Substitutions in a minibinder against a VapC family toxin

The binder covered a mostly helical surface of a VapC family toxin from a type II toxin-antitoxin system, where aromatic and aliphatic side chains lay among several acidic ones. The starting design was a minibinder of 82 residues. The structures and binding effects described here, however plausible, were all computed and were not measured.

Target sequence: MLDASAVIAWLKDEPGAALVDLALEGVGRAVISTVNLAEVMSFAAQAGQQTEEIMGLLRETGLAFLPLSTTQARRIGDLRPLTASAGLSLGDRACLALGQELGAQVLTTDRVWADLELSGLMVKLLR

Starting binder sequence: APYIKILQRSGNPKNVEAIVNLVTFFPANRYSFLDQMEAAIKKYPDSPKMKEIYEKLKKGPKKMPRDDIREFLELVLEEKNQ

This is the structural model for those sequences.
């Protein structure tokens, strides 16, 4: 599972991009929450890119775009008191909520996520 | 990102402009993209134009010319269809 920072590092060829590529090539389908996809689209637009073209390129990788569910919305709320001192955004909590729901490993560049002791969460840092 | 491999797998000409834009706008892509070009040349050894473009870009400025990147990617699509 990927957060926005992982996809952005992959697009820019920043450190960790090779690990993202392995996750996209691996057994099982890599996923992203549509909340985090919206963050990637916002980044692309601010960088002067055509968001339709970037979304099309991401689709060619086989990355699955999973819509935010009402169950995930409740988990995002429950995560806020557990993550308040770490300063996680709504989008960060959406990524974590989906990761908990799926029991998936979450790939991120954010070291703060690795220090979280959340039930059912596995974090891999992209270094 | 492995842009040339994505293009090879998709065969989709609509990906070409996206790749040109990403590779030129984010300069960290240079080394990885040059490595990808070299790998494509090994896969299609009978395309001297690919090697010509690669050698030009390898010796050229950090910001690679968009037309050269586009031409290389179009050659990749042509070789895939043969």
């Amino acid at each position: 599972m990927l957060d926005a920072s992982a996809v952005i590092a992959w697009l820019k060829d920043e450190p960790g991009a090779a690990l993202v590529d392995l996750a996209l090539e691996g057994v099982g389908r890599a996923v992203i929450s549509t909340v985090n996809l919206a963050e990637v689209m916002s980044f692309a637009a601010q960088a002067g890119q055509q968001t339709e073209e970037i979304m099309g390129l991401l689709r060619e990788t086989g990355l699955a775009f999973l819509p935010l569910s009402t169950t995930q919305a409740r988990r995002i709320g429950d995560l806020r008191p557990l993550t308040a001192s770490a300063g996680l955004s709504l989008g960060d909590r959406a990524c974590l909520a989906l990761g908990q729901e799926l029991g998936a490993q979450v790939l991120t560049t954010d070291r703060v996520w690795a220090d979280l002791e959340l039930s059912g969460l596995m974090v891999k840092l992209l270094r | 990102a492995p842009y040339i491999k994505i293009l090879q797998r998709s065969g989709n000409p609509k990906n070409v402009e996206a790749i040109v834009n990403l590779v030129t706008f984010f300069p960290a892509n240079r080394y990885s993209f040059l490595d990808q070009m070299e790998a494509a040349i090994k896969k299609y050894p009978d395309s001297p134009k690919m090697k010509e473009i690669y050698e030009k870009l390898k010796k050229g400025p950090k910001k690679m010319p968009r037309d050269d990147i586009r031409e290389f990617l179009e050659l990749v699509l042509e070789e895939k269809n043969q």

The covered surface included W10, L11, K12, E25, F43, A47, E53, I54, L57 and E60 in the target's helices, and D13 and Q49 in its loops. Every substitution was made in the binder, and each step was compared with the parent sequence, meaning the best design up to that point.

Step 1. F25→W enlarged an aromatic residue in the binder's second helix that rested on target A47. The substitution was predicted to be neutral, and the parent sequence was kept. The tryptophan reached target F43, A44 and Q49 as well as A47, while binder N21 gained a hydrogen bond to target E53 and binder F26 met target L11. The site evidently had room for a larger ring, but the wider contact brought no computed advantage.

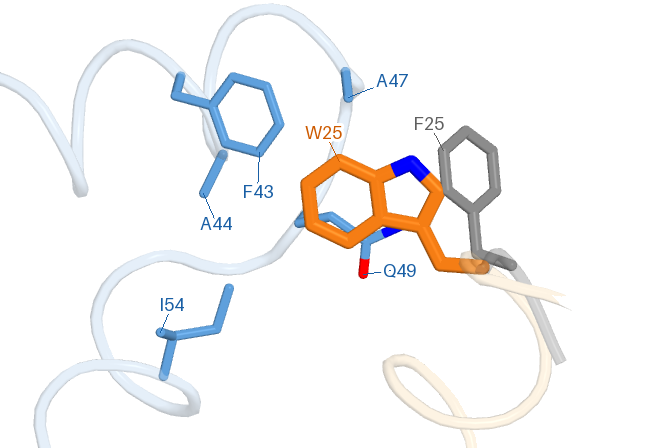
F25→W is shown with target F43, A44, A47, Q49 and I54, with the old side chain in gray, the new one in orange and target residues in blue. Here and below, any dashes link polar atoms that lie close in one sampled model; a bond that most other predictions lack is treated as absent in the text.

Step 2. I6→M replaced a branched side chain in the first helix that lay against target W10 and T61. Predicted binding was weaker, so isoleucine stayed. Methionine kept W10 but exchanged T61 for target L57. At target E60, binder S10 lost its contact and binder N15 gained a hydrogen bond. The more rigid isoleucine may have fitted beside the tryptophan better than a flexible chain of similar size.

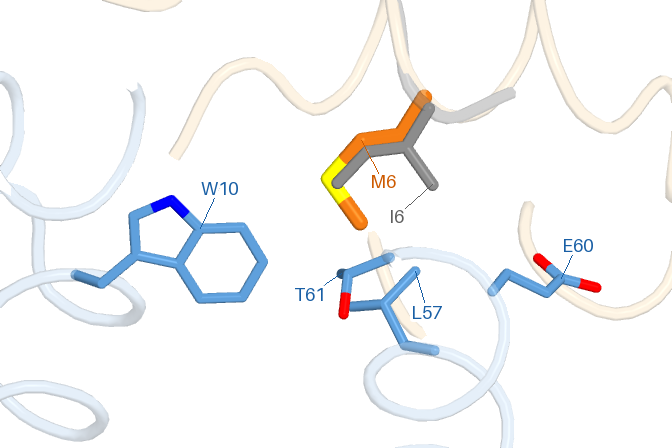
I6→M is shown with target W10, L57, E60 and T61.

Step 3. A18→M lengthened a small residue of the second helix that sat against target E53. It was predicted to be strongly deleterious and was discarded. The binder could no longer be placed on the target with confidence, so no new contacts could be assigned. One possible reason was that the helix passed too close to the target here to admit a long side chain.

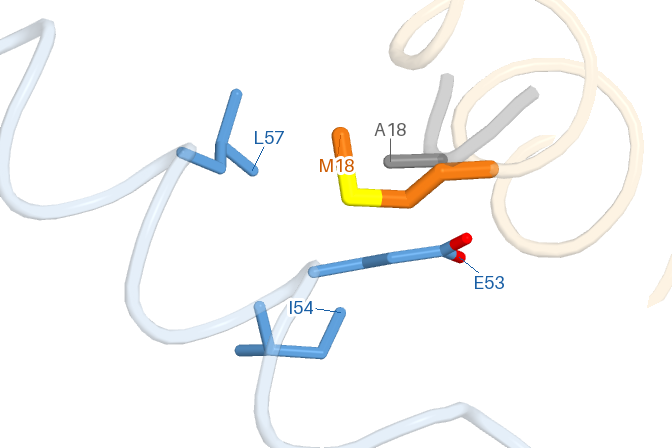
A18→M is shown with target E53, I54 and L57.

Step 4. E17→N removed a negative charge from the second helix, at a position that only grazed target E53. This was predicted to improve binding, and the variant became the parent sequence. The asparagine lay against E53 and formed a hydrogen bond with it. The gain probably came from replacing an acid, which would repel the target's carboxylate, with a neutral amide able to donate a hydrogen bond to it.

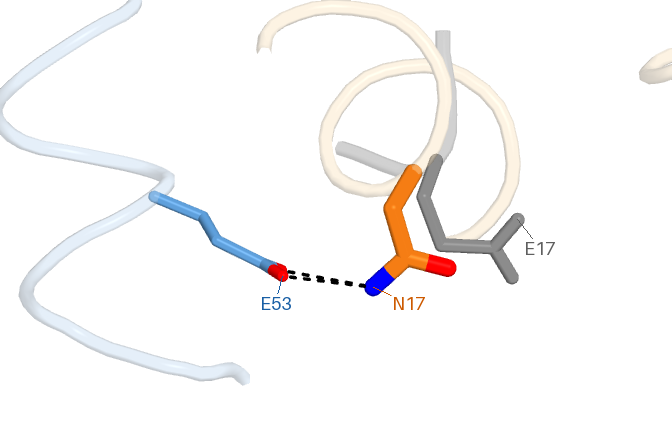
E17→N is shown with target E53.

Step 5. A1→L altered the binder's N-terminal residue, which lay on target W10 and shared a backbone-to-backbone hydrogen bond with it. Predicted binding was much weaker, and alanine was retained. No reliable binding arrangement emerged for the variant. A methyl group may have been about all that fitted while the two backbones were this close, although there was no dependable structure to confirm it.

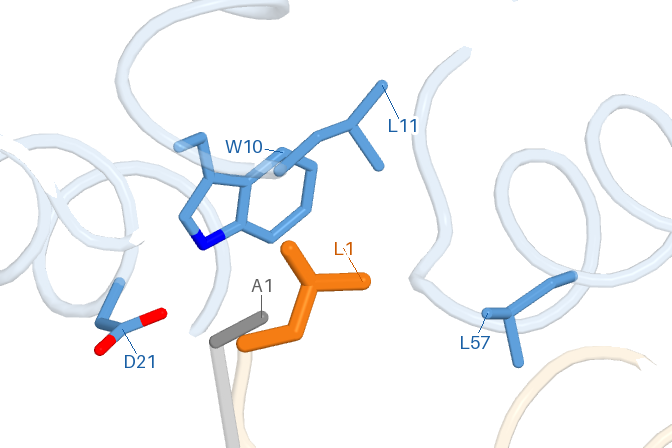
A1→L is shown with target W10, L11, D21 and L57.

Step 6. A28→D placed an acid in the third helix, where alanine made only marginal contact with target K12 and D13. The predicted effect was neutral, leaving the parent sequence unchanged. Aspartate remained just as peripheral to both residues and formed no salt bridge with the lysine. Any attraction to K12 may have been offset by repulsion from D13.

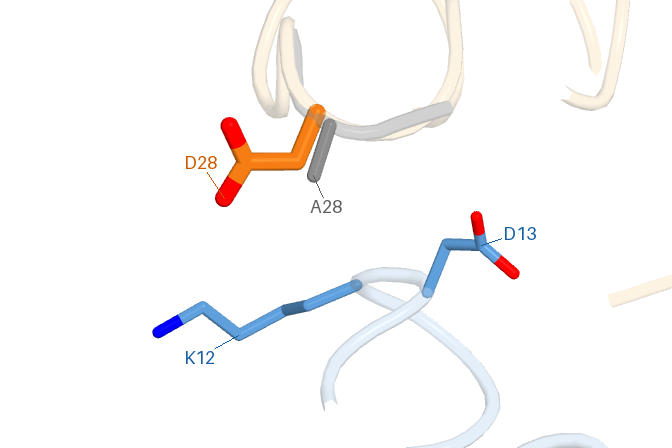
A28→D is shown with target K12 and D13.

Step 7. N12→Y changed a residue in the loop between the first two helices that was hydrogen-bonded to target E60. The substitution was predicted to impair binding and was not kept. Tyrosine leaned against E60, but the hydrogen bond was gone. An aromatic ring was probably a poorer partner for the carboxylate than a short, well-placed amide.

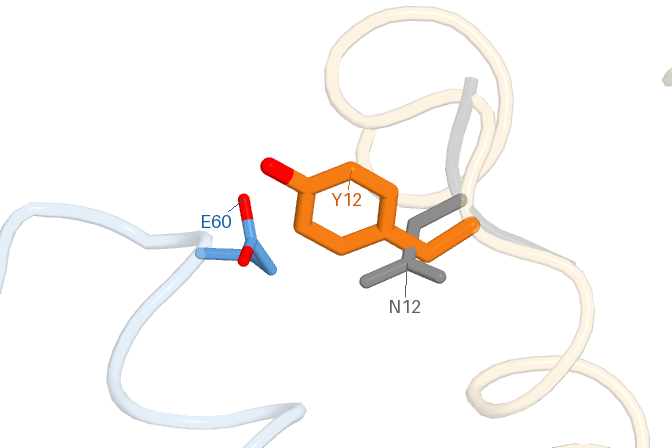
N12→Y is shown with target E60.

Step 8. N15→M put a longer, nonpolar side chain in the second helix, where asparagine touched target L57. Binding was predicted to be weaker, and the parent sequence stood. Methionine contacted both L57 and target E60, while binder I19 lost touch with L57. Although a hydrophobic residue might seem suited to a leucine, this one may have crowded its neighbor and brought nonpolar bulk too near the acid.

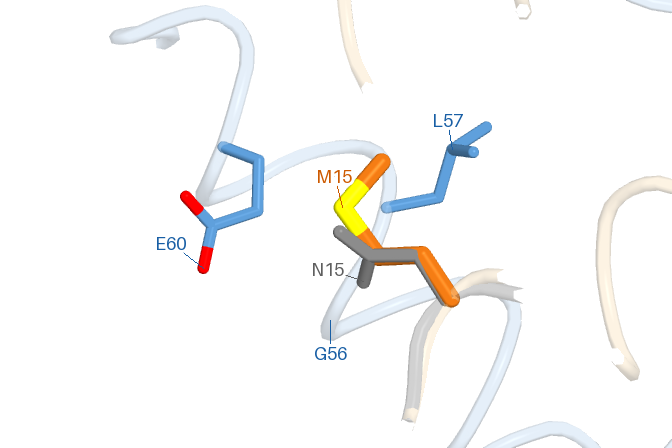
N15→M is shown with target G56, L57 and E60.

Step 9. A28→S added a hydroxyl to the third-helix alanine at the fringe of target K12 and D13. It was predicted to be beneficial and was carried forward alongside N17. Serine formed a hydrogen bond to the backbone of K12. Binder N29 also settled against K12, and binder Y3 against target L11. A small, uncharged polar group apparently suited this site, since it made a backbone bond that neither alanine nor aspartate had made.

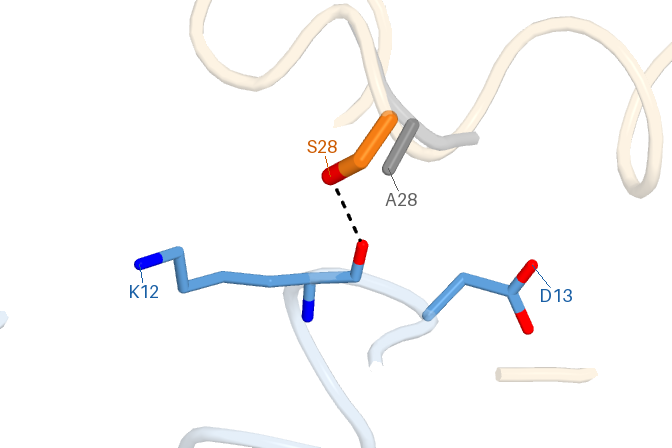
A28→S is shown with target K12 and D13.

Step 10. L22→F introduced a ring into the second helix, where leucine was in contact with target I54. Predicted binding weakened, so leucine was kept. Phenylalanine touched target L11 and Q49 in addition to I54. The contacts alone did not explain the loss, but the flat, bulky ring may have matched this aliphatic patch less well than leucine did.

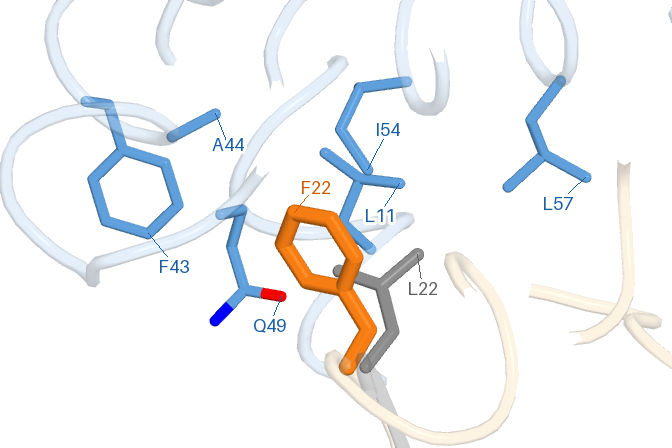
L22→F is shown with target L11, F43, A44, Q49, I54 and L57.

Step 11. K5→L removed a first-helix lysine that formed a salt bridge with target E25 in the parent sequence. The change was predicted to be neutral and was not adopted. Leucine made no persistent contact with the target. The salt bridge therefore seemed to contribute little, perhaps because binder R9 also paired with E25.

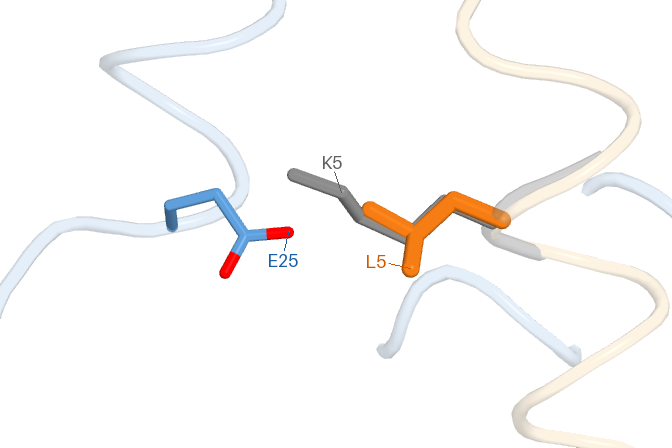
K5→L is shown with target E25.

Step 12. A1→I + N15→I placed branched side chains at the N-terminus, where alanine lay on target W10 and bonded to its backbone, and in the second helix, where asparagine met target L57. Together they were predicted to impair binding severely, and both were dropped. Binder I1 touched target W10 and L11 but lacked the backbone hydrogen bond, and binder I15 touched target L57 and E60. Binder I6 gained contact with L57 and E60, whereas binder Y3 lost L11 and L57 and binder I19 lost L57. The added bulk may have shifted the binder's seating. The loss could not be apportioned, though a larger residue at either position had already been predicted to be deleterious.

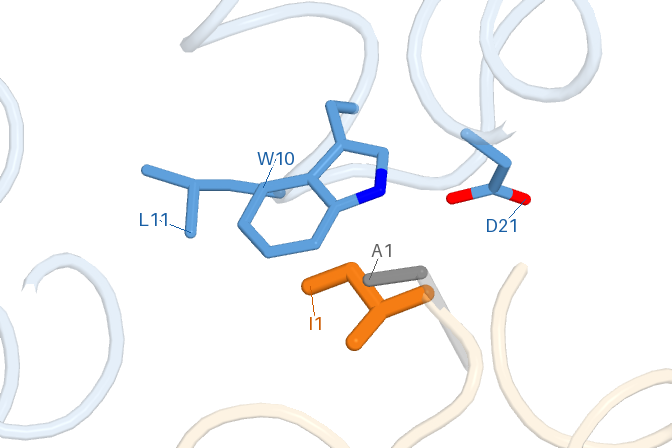
A1→I is shown with target W10, L11 and D21.

Step 13. A1→V + N29→L changed the alanine on target W10 and a third-helix asparagine that touched target K12 and was hydrogen-bonded to the backbone of target L11. Predicted binding was far weaker, and the parent sequence remained. Valine preserved the backbone bond with W10 and also reached L11, while leucine lay against K12 and target D13 with no bond to L11. Binder L22 gained target Q49, but binder P2 lost target D21, binder Y3 lost L11, and the salt bridge from binder R9 to target E25 broke. Crowding at the terminus, the missing amide, or both could have been responsible.

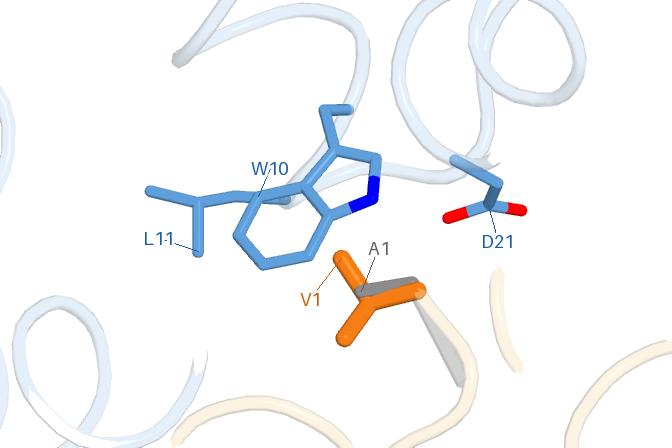
A1→V is shown with target W10, L11 and D21.

Step 14. A1→W + K5→H replaced the terminal alanine on target W10 and the lysine paired with target E25. The combination was predicted to be strongly deleterious and was discarded. The modelled complex was too uncertain for contacts to be read. Tryptophan was the likelier cause, given the results for leucine at positions 1 and 5, but histidine was never tested alone.

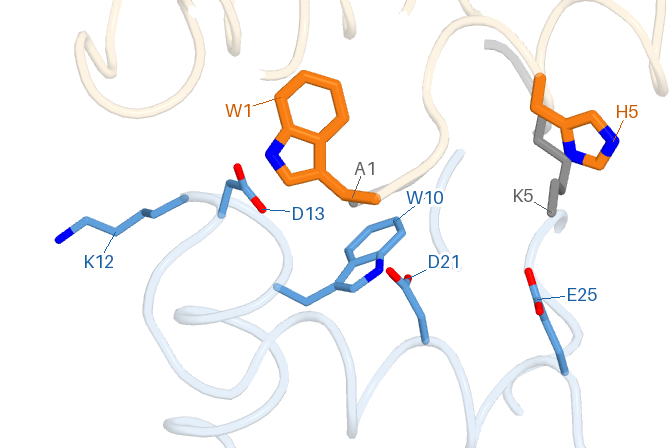
A1→W + K5→H is shown with target W10, K12, D13, D21 and E25.

Step 15. Y3→F + F25→G removed the hydroxyl from a first-helix tyrosine, which touched target L11 and L57 and was hydrogen-bonded to the L11 backbone, and removed the ring that rested on target A47. Predicted binding was stronger, and both substitutions entered the parent sequence. Binder F3 kept only the L57 contact, and binder G25 merely brushed target Q49. Binder N21 gained a backbone hydrogen bond with Q49 and a hydrogen bond to target E53, binder F26 met Q49, and binder I19 lost L57. Removing the ring may have let the second helix settle closer to the Q49 loop, although neither substitution was tested separately.

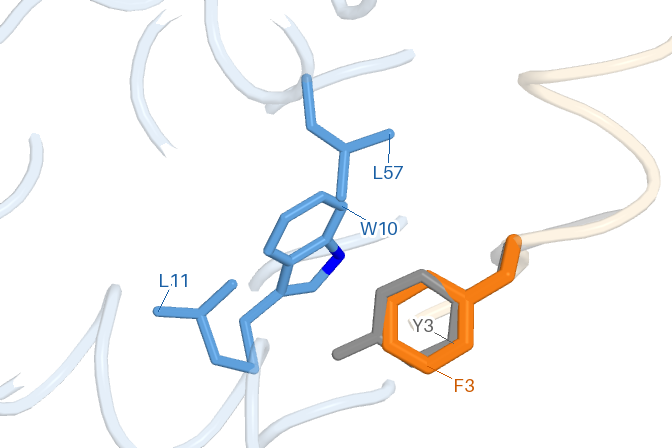
Y3→F is shown with target W10, L11 and L57.

Step 16. A18→N put an amide in place of the second-helix alanine lying against target E53. This was predicted to impair binding, and alanine was retained. Asparagine stayed against E53 and formed a hydrogen bond to its backbone, but binder N17 no longer lay against that residue. Binder S10 lost target E60, binder N15 traded target L57 for a hydrogen bond to E60, and binder I6 gained L57. As with methionine, the extra volume probably disturbed a close fit, at a cost the new bond did not repay.

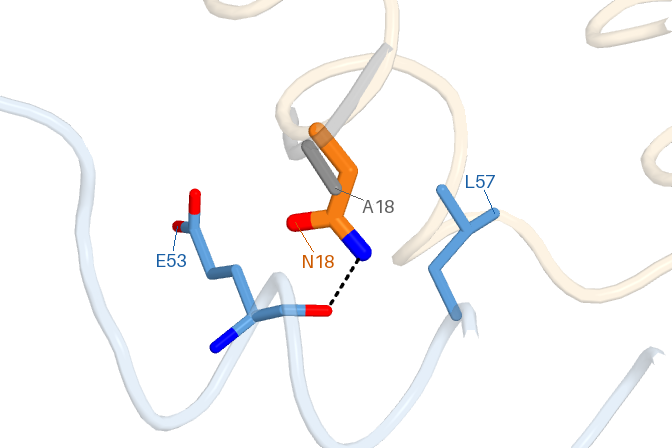
A18→N is shown with target E53 and L57.

Step 17. N12→Y + L22→N changed the loop asparagine bonded to target E60 and the second-helix leucine, which in this parent sequence lay on target L11 and I54. Binding was predicted to be much weaker, and neither substitution was kept. Tyrosine scarcely reached E60, and asparagine made only glancing contact with L11, I54 and target Q49. Binder S10 lost E60, and binder N17 lost both its contact and its hydrogen bond with target E53. N12→Y alone had carried a smaller predicted penalty in an earlier parent sequence, suggesting that a polar residue on the hydrophobic patch added to the loss.

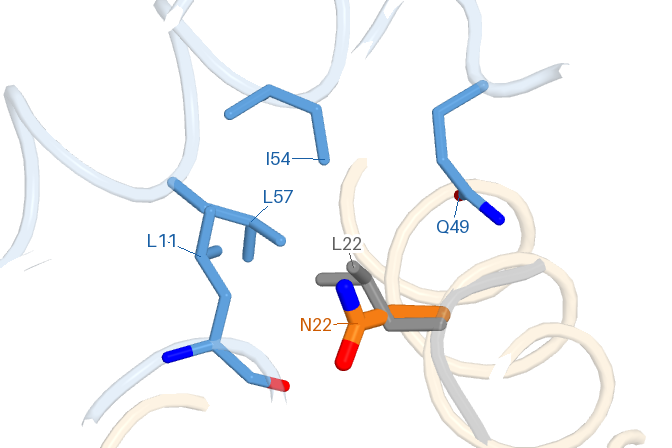
L22→N is shown with target L11, Q49, I54 and L57.

The best design overall came from step 15 and carried Y3→F + E17→N + F25→G + A28→S. Its predicted binding was much stronger than that of the starting design, and its interface was modelled with confidence.

Final binder sequence: APFIKILQRSGNPKNVNAIVNLVTGFPSNRYSFLDQMEAAIKKYPDSPKMKEIYEKLKKGPKKMPRDDIREFLELVLEEKNQ

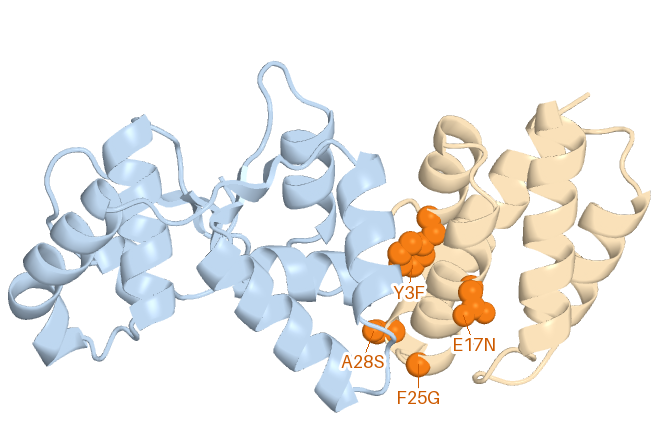
The whole final complex is shown with the target in pale blue, the binder in pale orange and the side chains that differ from the start as orange spheres.

Overall, the predictions favored a closely fitted hydrophobic center bordered by short, neutral hydrogen-bonding residues. The center comprised binder I6 on target W10, F3 on target L57, and L22 on target L11 and I54, with binder F26 spanning target K12, F43, A47 and Q49. Alanine was preferred at binder positions 1 and 18, against target W10 and E53. At the border, the predictions favored asparagine at binder positions 12 and 17, facing target E60 and E53, and at position 15, beside target L57. Binder S28 and N29 bonded to the backbone of target K12 and L11, and binder N21 to target Q49 and E53, though N21 was never varied and N29 never alone. Neither the lysine at binder position 5 nor, when Y3→F accompanied its removal, the ring at position 25 appeared necessary. The predictions argued against added bulk at binder positions 1, 15 and 18, methionine at 6, tyrosine at 12, an acid facing target E53, and an aromatic or probably a polar replacement for binder L22.